Tuning a nanobody against a SAM domain-containing protein

The target is a SAM domain-containing protein from Percomorphaceae, possibly a single domain of it: EAHQENAKSVQTEASEQSPKNWDESEVSTWLKSIGVKKQYIEKLYEEEVDGQILLALNEDFLKTKICMKAGPALLIIQKRDELLNSLEKPLEKKNMHATVCGHHDSLR

The starting binder is a nanobody, or VHH: DVQLQASGGGSVQAGGSLRLSCVASQNIEDLLAMGWYRQVPGSQRERVALIMSDRIRYAGSVEGRFTISRDNAKNSIYLQMNNLKPEDSAVYYCRADDTRPYWGQGTQVTVSS

Co-folded model of the target and the binder:
Amino acid sequence: EAHQENAKSVQTEASEQSPKNWDESEVSTWLKSIGVKKQYIEKLYEEEVDGQILLALNEDFLKTKICMKAGPALLIIQKRDELLNSLEKPLEKKNMHATVCGHHDSLR
Amino acid sequence: DVQLQASGGGSVQAGGSLRLSCVASQNIEDLLAMGWYRQVPGSQRERVALIMSDRIRYAGSVEGRFTISRDNAKNSIYLQMNNLKPEDSAVYYCRADDTRPYWGQGTQVTVSS
Repeated sequence: EAHQENAKSVQTEASEQSPKNWDESEVSTWLKSIGVKKQYIEKLYEEEVDGQILLALNEDFLKTKICMKAGPALLIIQKRDELLNSLEKPLEKKNMHATVCGHHDSLR
Repeated sequence: DVQLQASGGGSVQAGGSLRLSCVASQNIEDLLAMGWYRQVPGSQRERVALIMSDRIRYAGSVEGRFTISRDNAKNSIYLQMNNLKPEDSAVYYCRADDTRPYWGQGTQVTVSS
């Protein structure tokens, strides 16, 4: 992300950028956009969850460190995986989509 | 949707102080967060300070010298910059977060040695 000219012509804030490069504020904004409650967003921000960490999150972290209920935790995981799939070629990722929803490794 | 107007930049000698102001076009209590970023030509924009709800975070390079504050009645945030150093010279941008980020225009801060 070399220049801010993308800020003017960027169509949707997250749809064409890899979440890997998001800072904590960008993650927070995205979380609000998918319907995560502000209290959880604030906790994730406190834990310094940026884009790289968002990609590494698993359900266990969300439930144990954030004390998030299972519903919101699954929502975040599902929407993150949907976002990643939309940035990659969908034809190659159909099987992966089903797998990712069920069993993303905890670390990576 | 959210328009931000930043002001208060200028030139100052090292060790001096400046106060930046940023006015939002809507009630800032409804926003997720607000903060200040800065950019030196040729570099990426870096976060300086952020206020989200009751919590404030600073970049390590400015902690103890800069203070962000919020005035809900004026829909404004401020950045008090004390003990300024030449490396603080940059264009400073106000940012607001809601379901997407919004940026103000920059205000130049120049610190002479």

The site is mostly helical. The binder's CDR1 sets Leu32 against target Ser28, Lys32, Lys38 and Ile41, while CDR2 covers target Ile41, Glu42, Tyr45 and Glu46. CDR3 reaches target Glu13, Lys32 and Ser33, and framework Arg47 hydrogen-bonds to target Ser25. Numbering is sequential along each chain.

All structures and binding effects here are computed, not measured, and may be mistaken. Each variant is built on the incumbent, the best design so far, and compared with it. Mutated residues always belong to the binder.

1. With tryptophan in place of Asp97 and valine in place of Thr99, the binder's predicted hold on the target loosens. In CDR3, Asp97 grazes target Ser25 and Thr29, and Thr99 rests on target Lys32 and Ser33. The variant has no reliable pose, so its contacts are unknown. Both mutations remove polar groups beside a polar surface, which may be costly.

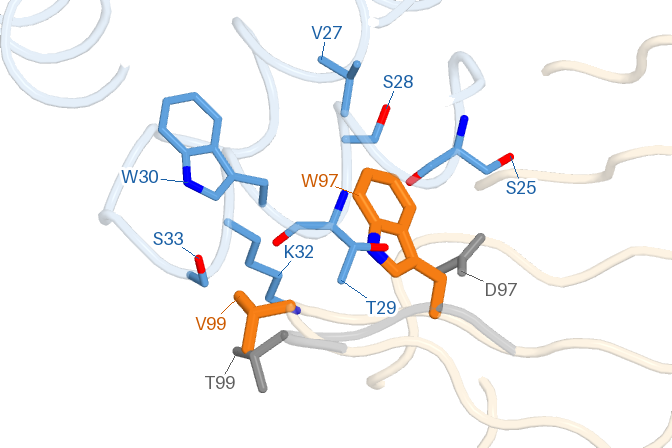
Trp97 and Val99, overlaid on the earlier pose near target Ser25, Thr29, Lys32 and Ser33, with old side chains gray, new ones orange and target residues blue. In every panel, a dashed line is a polar contact in that particular model; some don't hold up in repeat predictions, and the text doesn't count them.

2. Valine in place of Leu32, with threonine in place of Asp97, appears detrimental to predicted binding. Leu32 lies against target Ile41, Ser28 and two lysines, whose long carbon stems can pack with a hydrophobic partner. Valine may fall short of them, but no dependable pose emerges, and the Asp97 mutation could equally be responsible.

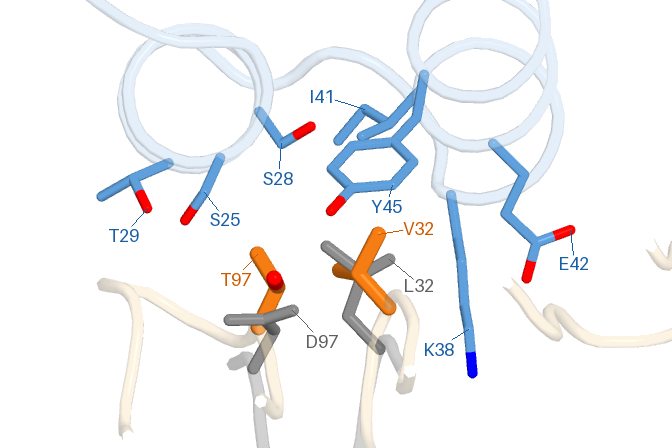
Val32 and Thr97 with target Ser25, Ser28, Thr29, Lys38 and Ile41.

3. The predicted effect of aspartate in place of Ser53, leucine in place of Arg55, lysine in place of Arg95 and glycine in place of Arg100 is negative. The variant cannot be placed with confidence. It gives up the salt bridges from Arg55 to target Glu46 and from Arg100 to target Glu13. It also puts a negative charge where Ser53 hydrogen-bonds to target Glu42, so repulsion is plausible.

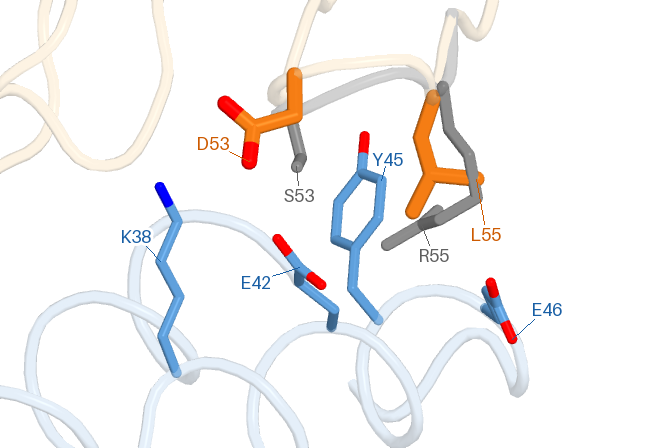
Leu55 and Asp53, overlaid on the earlier pose beside target Glu42, Tyr45 and Glu46.

4. If isoleucine replaces Leu31 and tyrosine replaces Leu32, binding is expected to go down. Leu31 only brushes target Lys38, whereas Leu32 is well surrounded. An aromatic ring may fit that space poorly, although the modelled complex is too uncertain to tell.

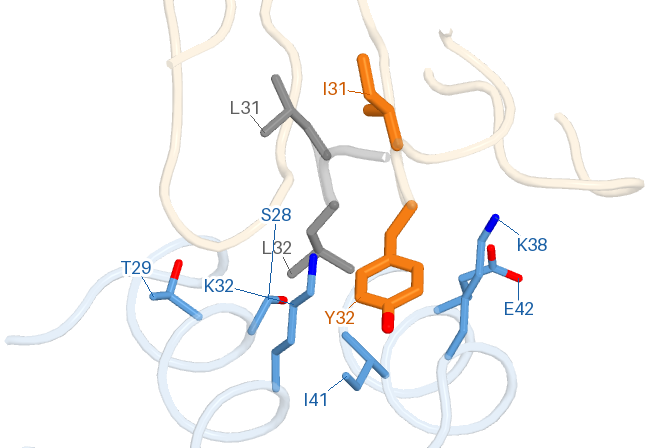
Tyr32 and Ile31 with target Ser28, Lys32, Lys38 and Ile41.

5. With glutamate in place of Asp30, isoleucine in place of Leu50, glutamine in place of Asp98 and leucine in place of Arg100, the modelled grip weakens. No credible pose remains. The first two mutations are conservative, though Leu50 does lean on target Tyr45. The others remove the charges that pair Asp98 with target Lys32 and Arg100 with target Glu13.

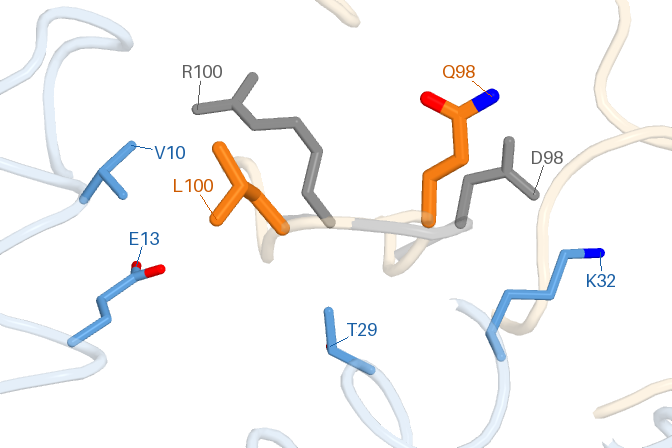
Leu100 and Gln98 with target Val10, Glu13, Thr29 and Lys32.

6. Tyrosine in place of Leu32, together with phenylalanine in place of Pro101, appears harmful to computed binding. Pro101 makes only glancing contact with target Glu13 and Thr29, and the new contacts are unresolved. Tyr32 is shared with variant 4, which makes it the likelier culprit without clearing the phenylalanine.

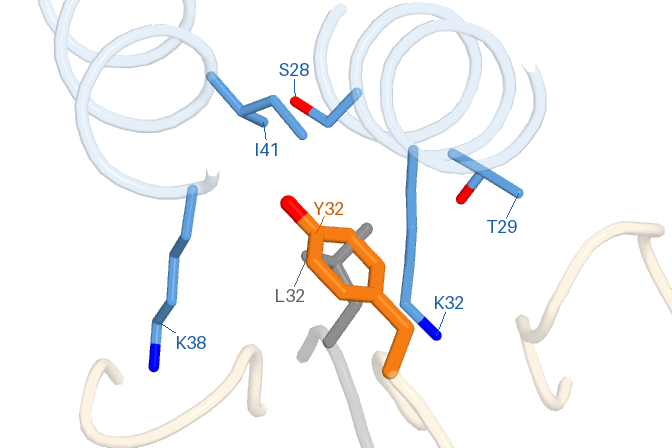
Tyr32 with target Ser28, Lys32, Lys38 and Ile41.

7. The effect of glycine in place of Arg55, threonine in place of Asp97, tyrosine in place of Asp98 and glutamine in place of Thr99 is predicted to be negative. The variant finds no settled position. It can form neither the Arg55 salt bridge to target Glu46 nor the Asp98 bridge to target Lys32, and glycine may also slacken CDR2.

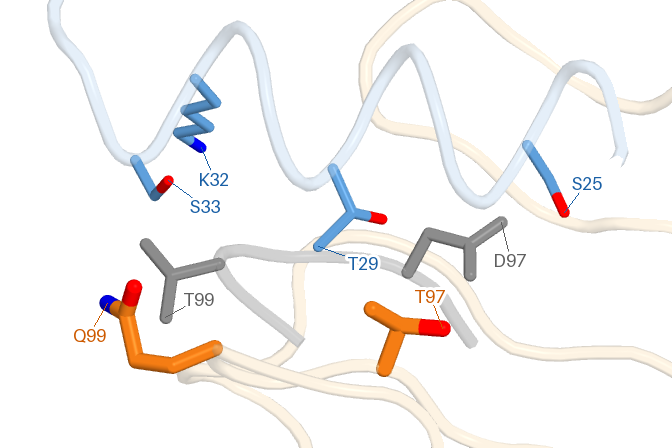
Gln99 and Thr97 with target Ser25, Thr29, Lys32 and Ser33.

8. If the binder takes glycine in place of Leu32, histidine in place of Arg55 and tyrosine in place of both Arg57 and Arg95, predicted binding falls. Again the pose is uncertain. Glycine has no side chain to fill the space by target Ile41, and the lost Arg55 and Arg57 both lie against acidic target Glu46. The costs cannot be separated.

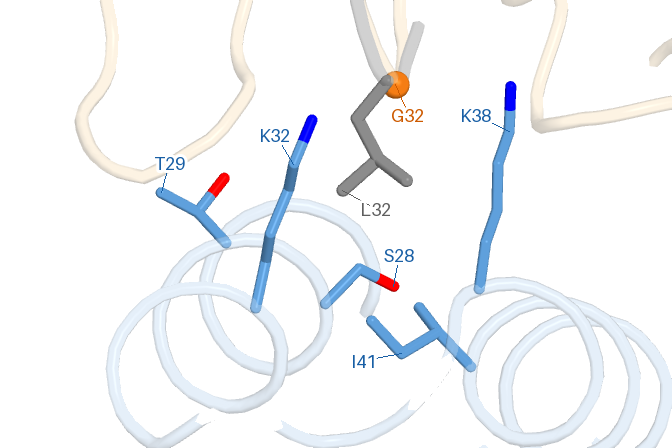
Gly32, overlaid on the earlier pose among target Ser28, Lys32, Lys38 and Ile41.

9. With proline in place of Leu50 and leucine in place of Arg100, the predicted hold is about the same. The binder shifts, and position 50 leaves target Tyr45 to skim Ser25. Position 100 trades its salt bridge to target Glu13 for packing on Gln11, suggesting that this bridge is dispensable. The starting design remains the incumbent.

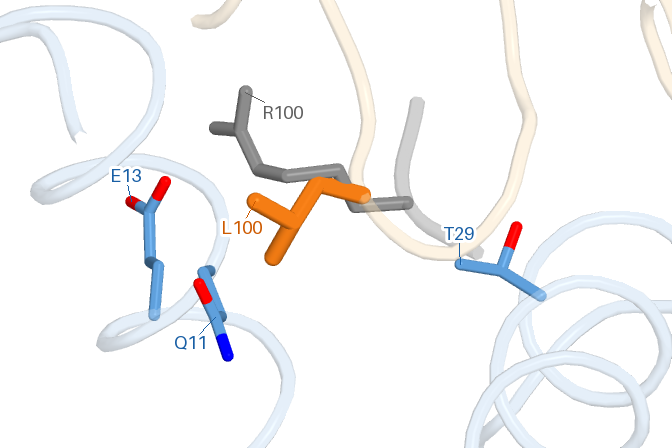
Leu100 with target Gln11, Glu13 and Thr29.

10. Tryptophan in place of Leu50, histidine in place of Ser53, methionine in place of Arg57 and asparagine in place of Asp97 appear detrimental in the prediction. No trustworthy pose results. The two rings might crowd target Tyr45 and Glu42, where Leu50 and Ser53 sit. This is also another unfavorable variant that alters Asp97.

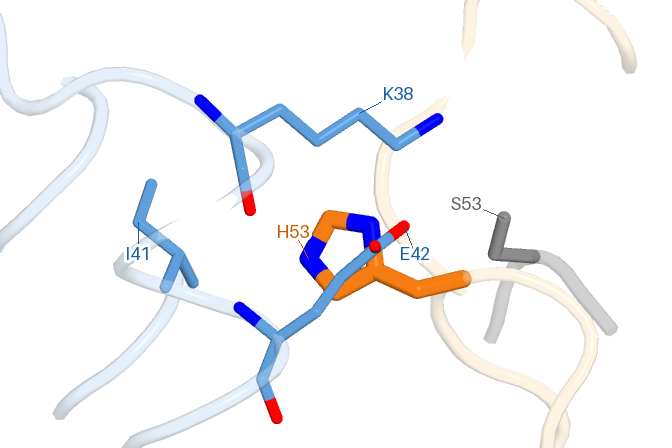
His53, overlaid on the earlier pose near target Lys38, Ile41 and Glu42.

11. The predicted effect of isoleucine in place of Pro101 is strongly positive. Ile101 itself only grazes target Thr29, but binder Asp98 now packs against target Lys32 as well as pairing with its charge. So little new contact hardly explains the gain. Proline restricts the backbone, and removing it may let CDR3 settle better. This variant becomes the incumbent.

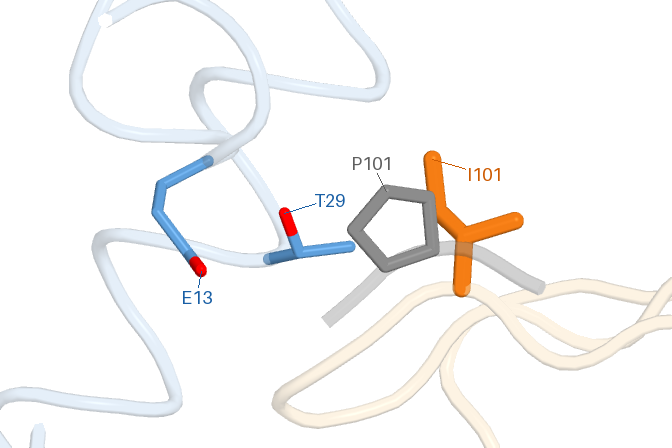
Ile101 with target Glu13 and Thr29.

12. If alanine is put in place of Asp97, binding is expected to drop sharply. A faint contact with target Ser25 disappears and the pose shifts. Binder Arg47 gains a salt bridge to target Asp23 and Met52 reaches target Ser28, but the backbones of Asp30 and Leu31 lose their hydrogen bonds to target Lys32 and Lys38. Since Asp97 touches so little, it probably helps indirectly, perhaps by shaping CDR3.

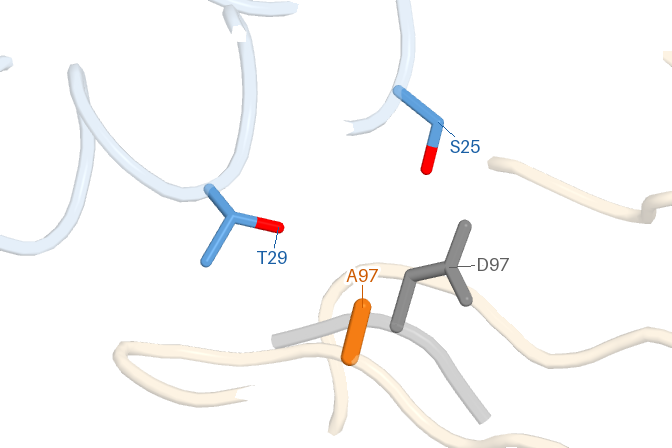
Ala97 with target Ser25 and Thr29.

13. With tyrosine in place of Asp30, isoleucine in place of Arg55, glutamate in place of Asp98 and lysine in place of Arg100, the computed hold loosens. Position 30 loses its backbone hydrogen bond to target Lys32, Glu98 fails to keep the salt bridge to it, and Leu32 stops packing on it. Ile55 lies on target Tyr45 and Glu46, and binder Arg47 and Arg57 gain salt bridges, yet these do not compensate. Releasing Lys32 seems the likeliest cost, and it suggests that side-chain length matters at 98 as well as charge.

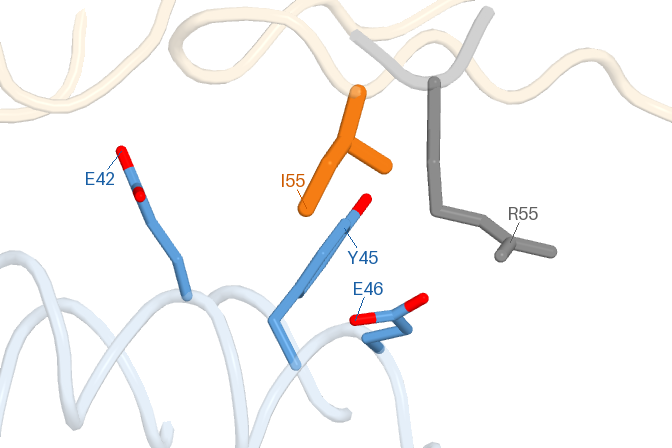
Ile55 with target Glu42, Tyr45 and Glu46.

14. Threonine in place of Arg57, with lysine in place of Arg100, appears beneficial to predicted binding. The pose shifts, Thr57 abandons the arginine's contact with target Tyr45, and Lys100 touches target Thr29 as lightly as its predecessor. These contacts do not account for the improvement. Both mutations join Ile101 in the new incumbent.

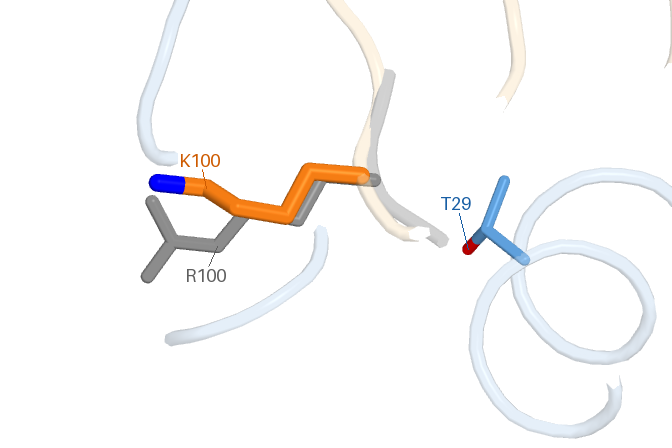
Lys100 near target Thr29, with the old binder overlaid on the new pose.

15. The modelled effect of isoleucine in place of Leu32 and tyrosine in place of Lys100 is strongly negative. Leu32 by now nestles among target Ser28, Thr29, Lys32, Lys38 and Ile41, while Lys100 is peripheral. The variant has no convincing pose. Isoleucine matches leucine in size but branches nearer the backbone, so shape may matter here, though Tyr100 could contribute.

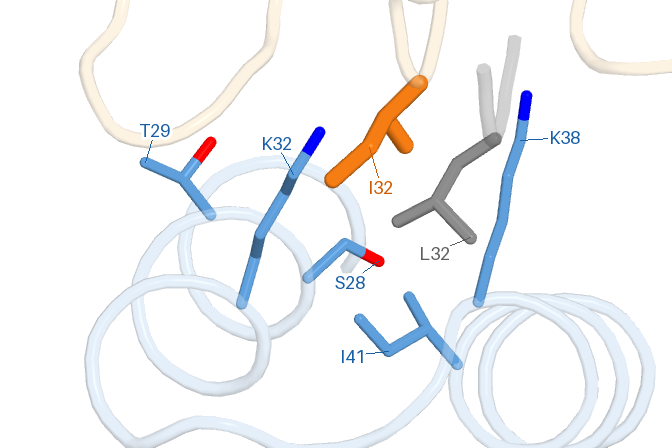
Ile32 with target Ser28, Thr29, Lys32, Lys38 and Ile41.

16. If methionine is put in place of Arg95, predicted binding goes down steeply. In the incumbent, this CDR3 arginine hydrogen-bonds to target Ser25. Methionine is long too, but lacks the charge and the hydrogen-bond donors, and the complex loses any well-defined arrangement. The arginine may serve the interface, the loop's own structure or both.

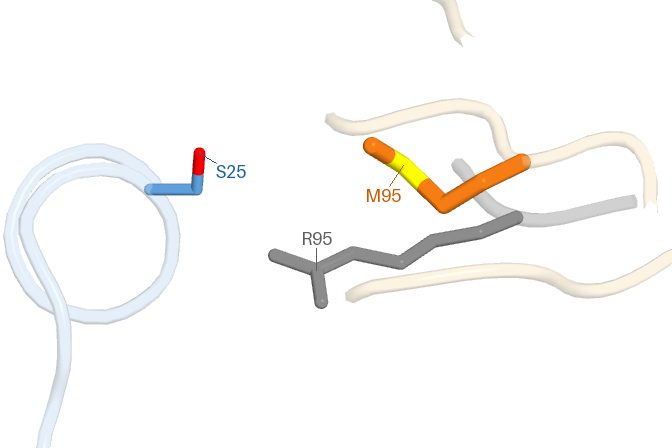
Met95 with target Ser25.

17. With tyrosine in place of Leu31, phenylalanine in place of both Met52 and Ile101, and alanine in place of Thr99, the predicted hold tightens. In a shifted pose, Phe52 extends from target Tyr45 to Ser28 and Glu42, and Phe101 packs on target Ser25, Glu26 and Thr29. Tyr31 keeps the backbone hydrogen bond to target Lys38, and Ala99 still rests on Lys32 and Ser33. The broad rings plausibly cover the helical surface better, though no mutation is tested alone. Asp30 and Asp98 lose some contact with target Lys32, and Arg47 takes over the hydrogen bond to target Ser25 from Arg95, so that bond alone may not explain variant 16. All these mutations pass to the new incumbent.

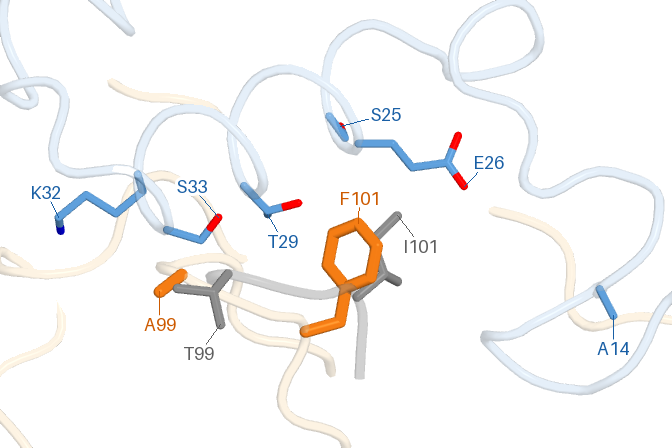
Phe101 and Ala99 with target Ser25, Glu26, Thr29, Lys32 and Ser33.

18. Tryptophan in place of Tyr31, histidine in place of Arg55, arginine in place of Ala99 and glutamate in place of Lys100 appear severely detrimental to computed binding. The binder moves, and His55 loses the salt bridge to target Glu46. Positions 29 and 31 lose their backbone hydrogen bonds to target Lys38, although Asp30 gains one. Arg95 regains target Ser25, but Arg47 and Phe101 let go of it. Arg99 keeps alanine's contacts while bringing a positive charge beside target Lys32, which may add to the loss.

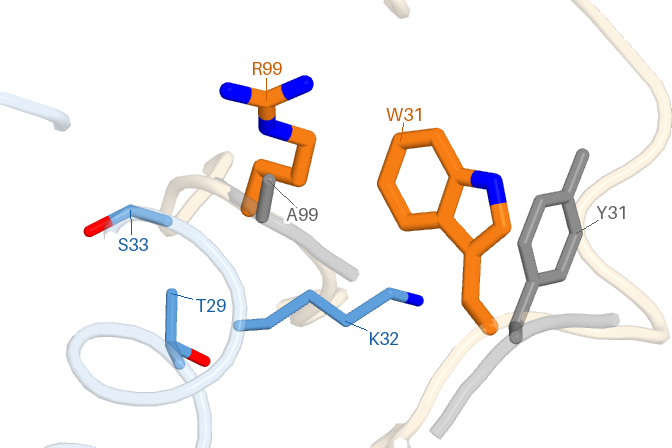
Arg99 and Trp31 with target Thr29, Lys32 and Ser33.

The best design is variant 17, predicted to bind far better than the start and with a confidently modelled interface. It carries Tyr31, Phe52, Thr57, Ala99, Lys100 and Phe101: DVQLQASGGGSVQAGGSLRLSCVASQNIEDYLAMGWYRQVPGSQRERVALIFSDRITYAGSVEGRFTISRDNAKNSIYLQMNNLKPEDSAVYYCRADDAKFYWGQGTQVTVSS

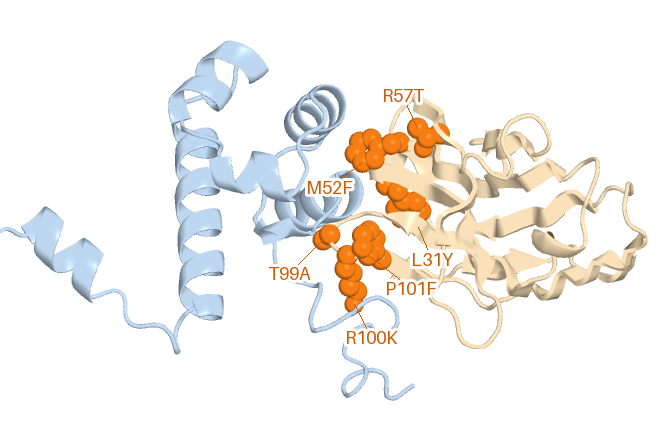
The final complex, with the target pale blue, the binder pale orange and side chains that differ from the start as orange spheres.

The predictions favor a binder that packs hydrophobic side chains onto this target's helices and matches the surrounding charges. Leucine at 32 sits against target Ser28, Lys38 and Ile41. Phenylalanine at 52 covers target Ser28, Glu42 and Tyr45, and another at 101 covers Ser25, Glu26 and Thr29, although both arrive alongside other mutations. Small residues suffice at 53 and 99. The favored charge pairs are binder Asp98 with target Lys32, Arg55 with target Glu46 and Arg47 with target Asp23, while the CDR1 backbone at 29 and 31 holds target Lys38.

The clearest advice, from single mutations, is to avoid proline at 101 and to keep Arg95 and Asp97, however little they touch the target. The predictions also discourage replacing Leu32, Arg55 or Asp98, though that evidence comes only from combined mutations. Arginine is not needed at 57 or 100, and a new salt bridge is no assurance of better predicted binding when contacts with target Lys32 or Lys38 are lost along the way.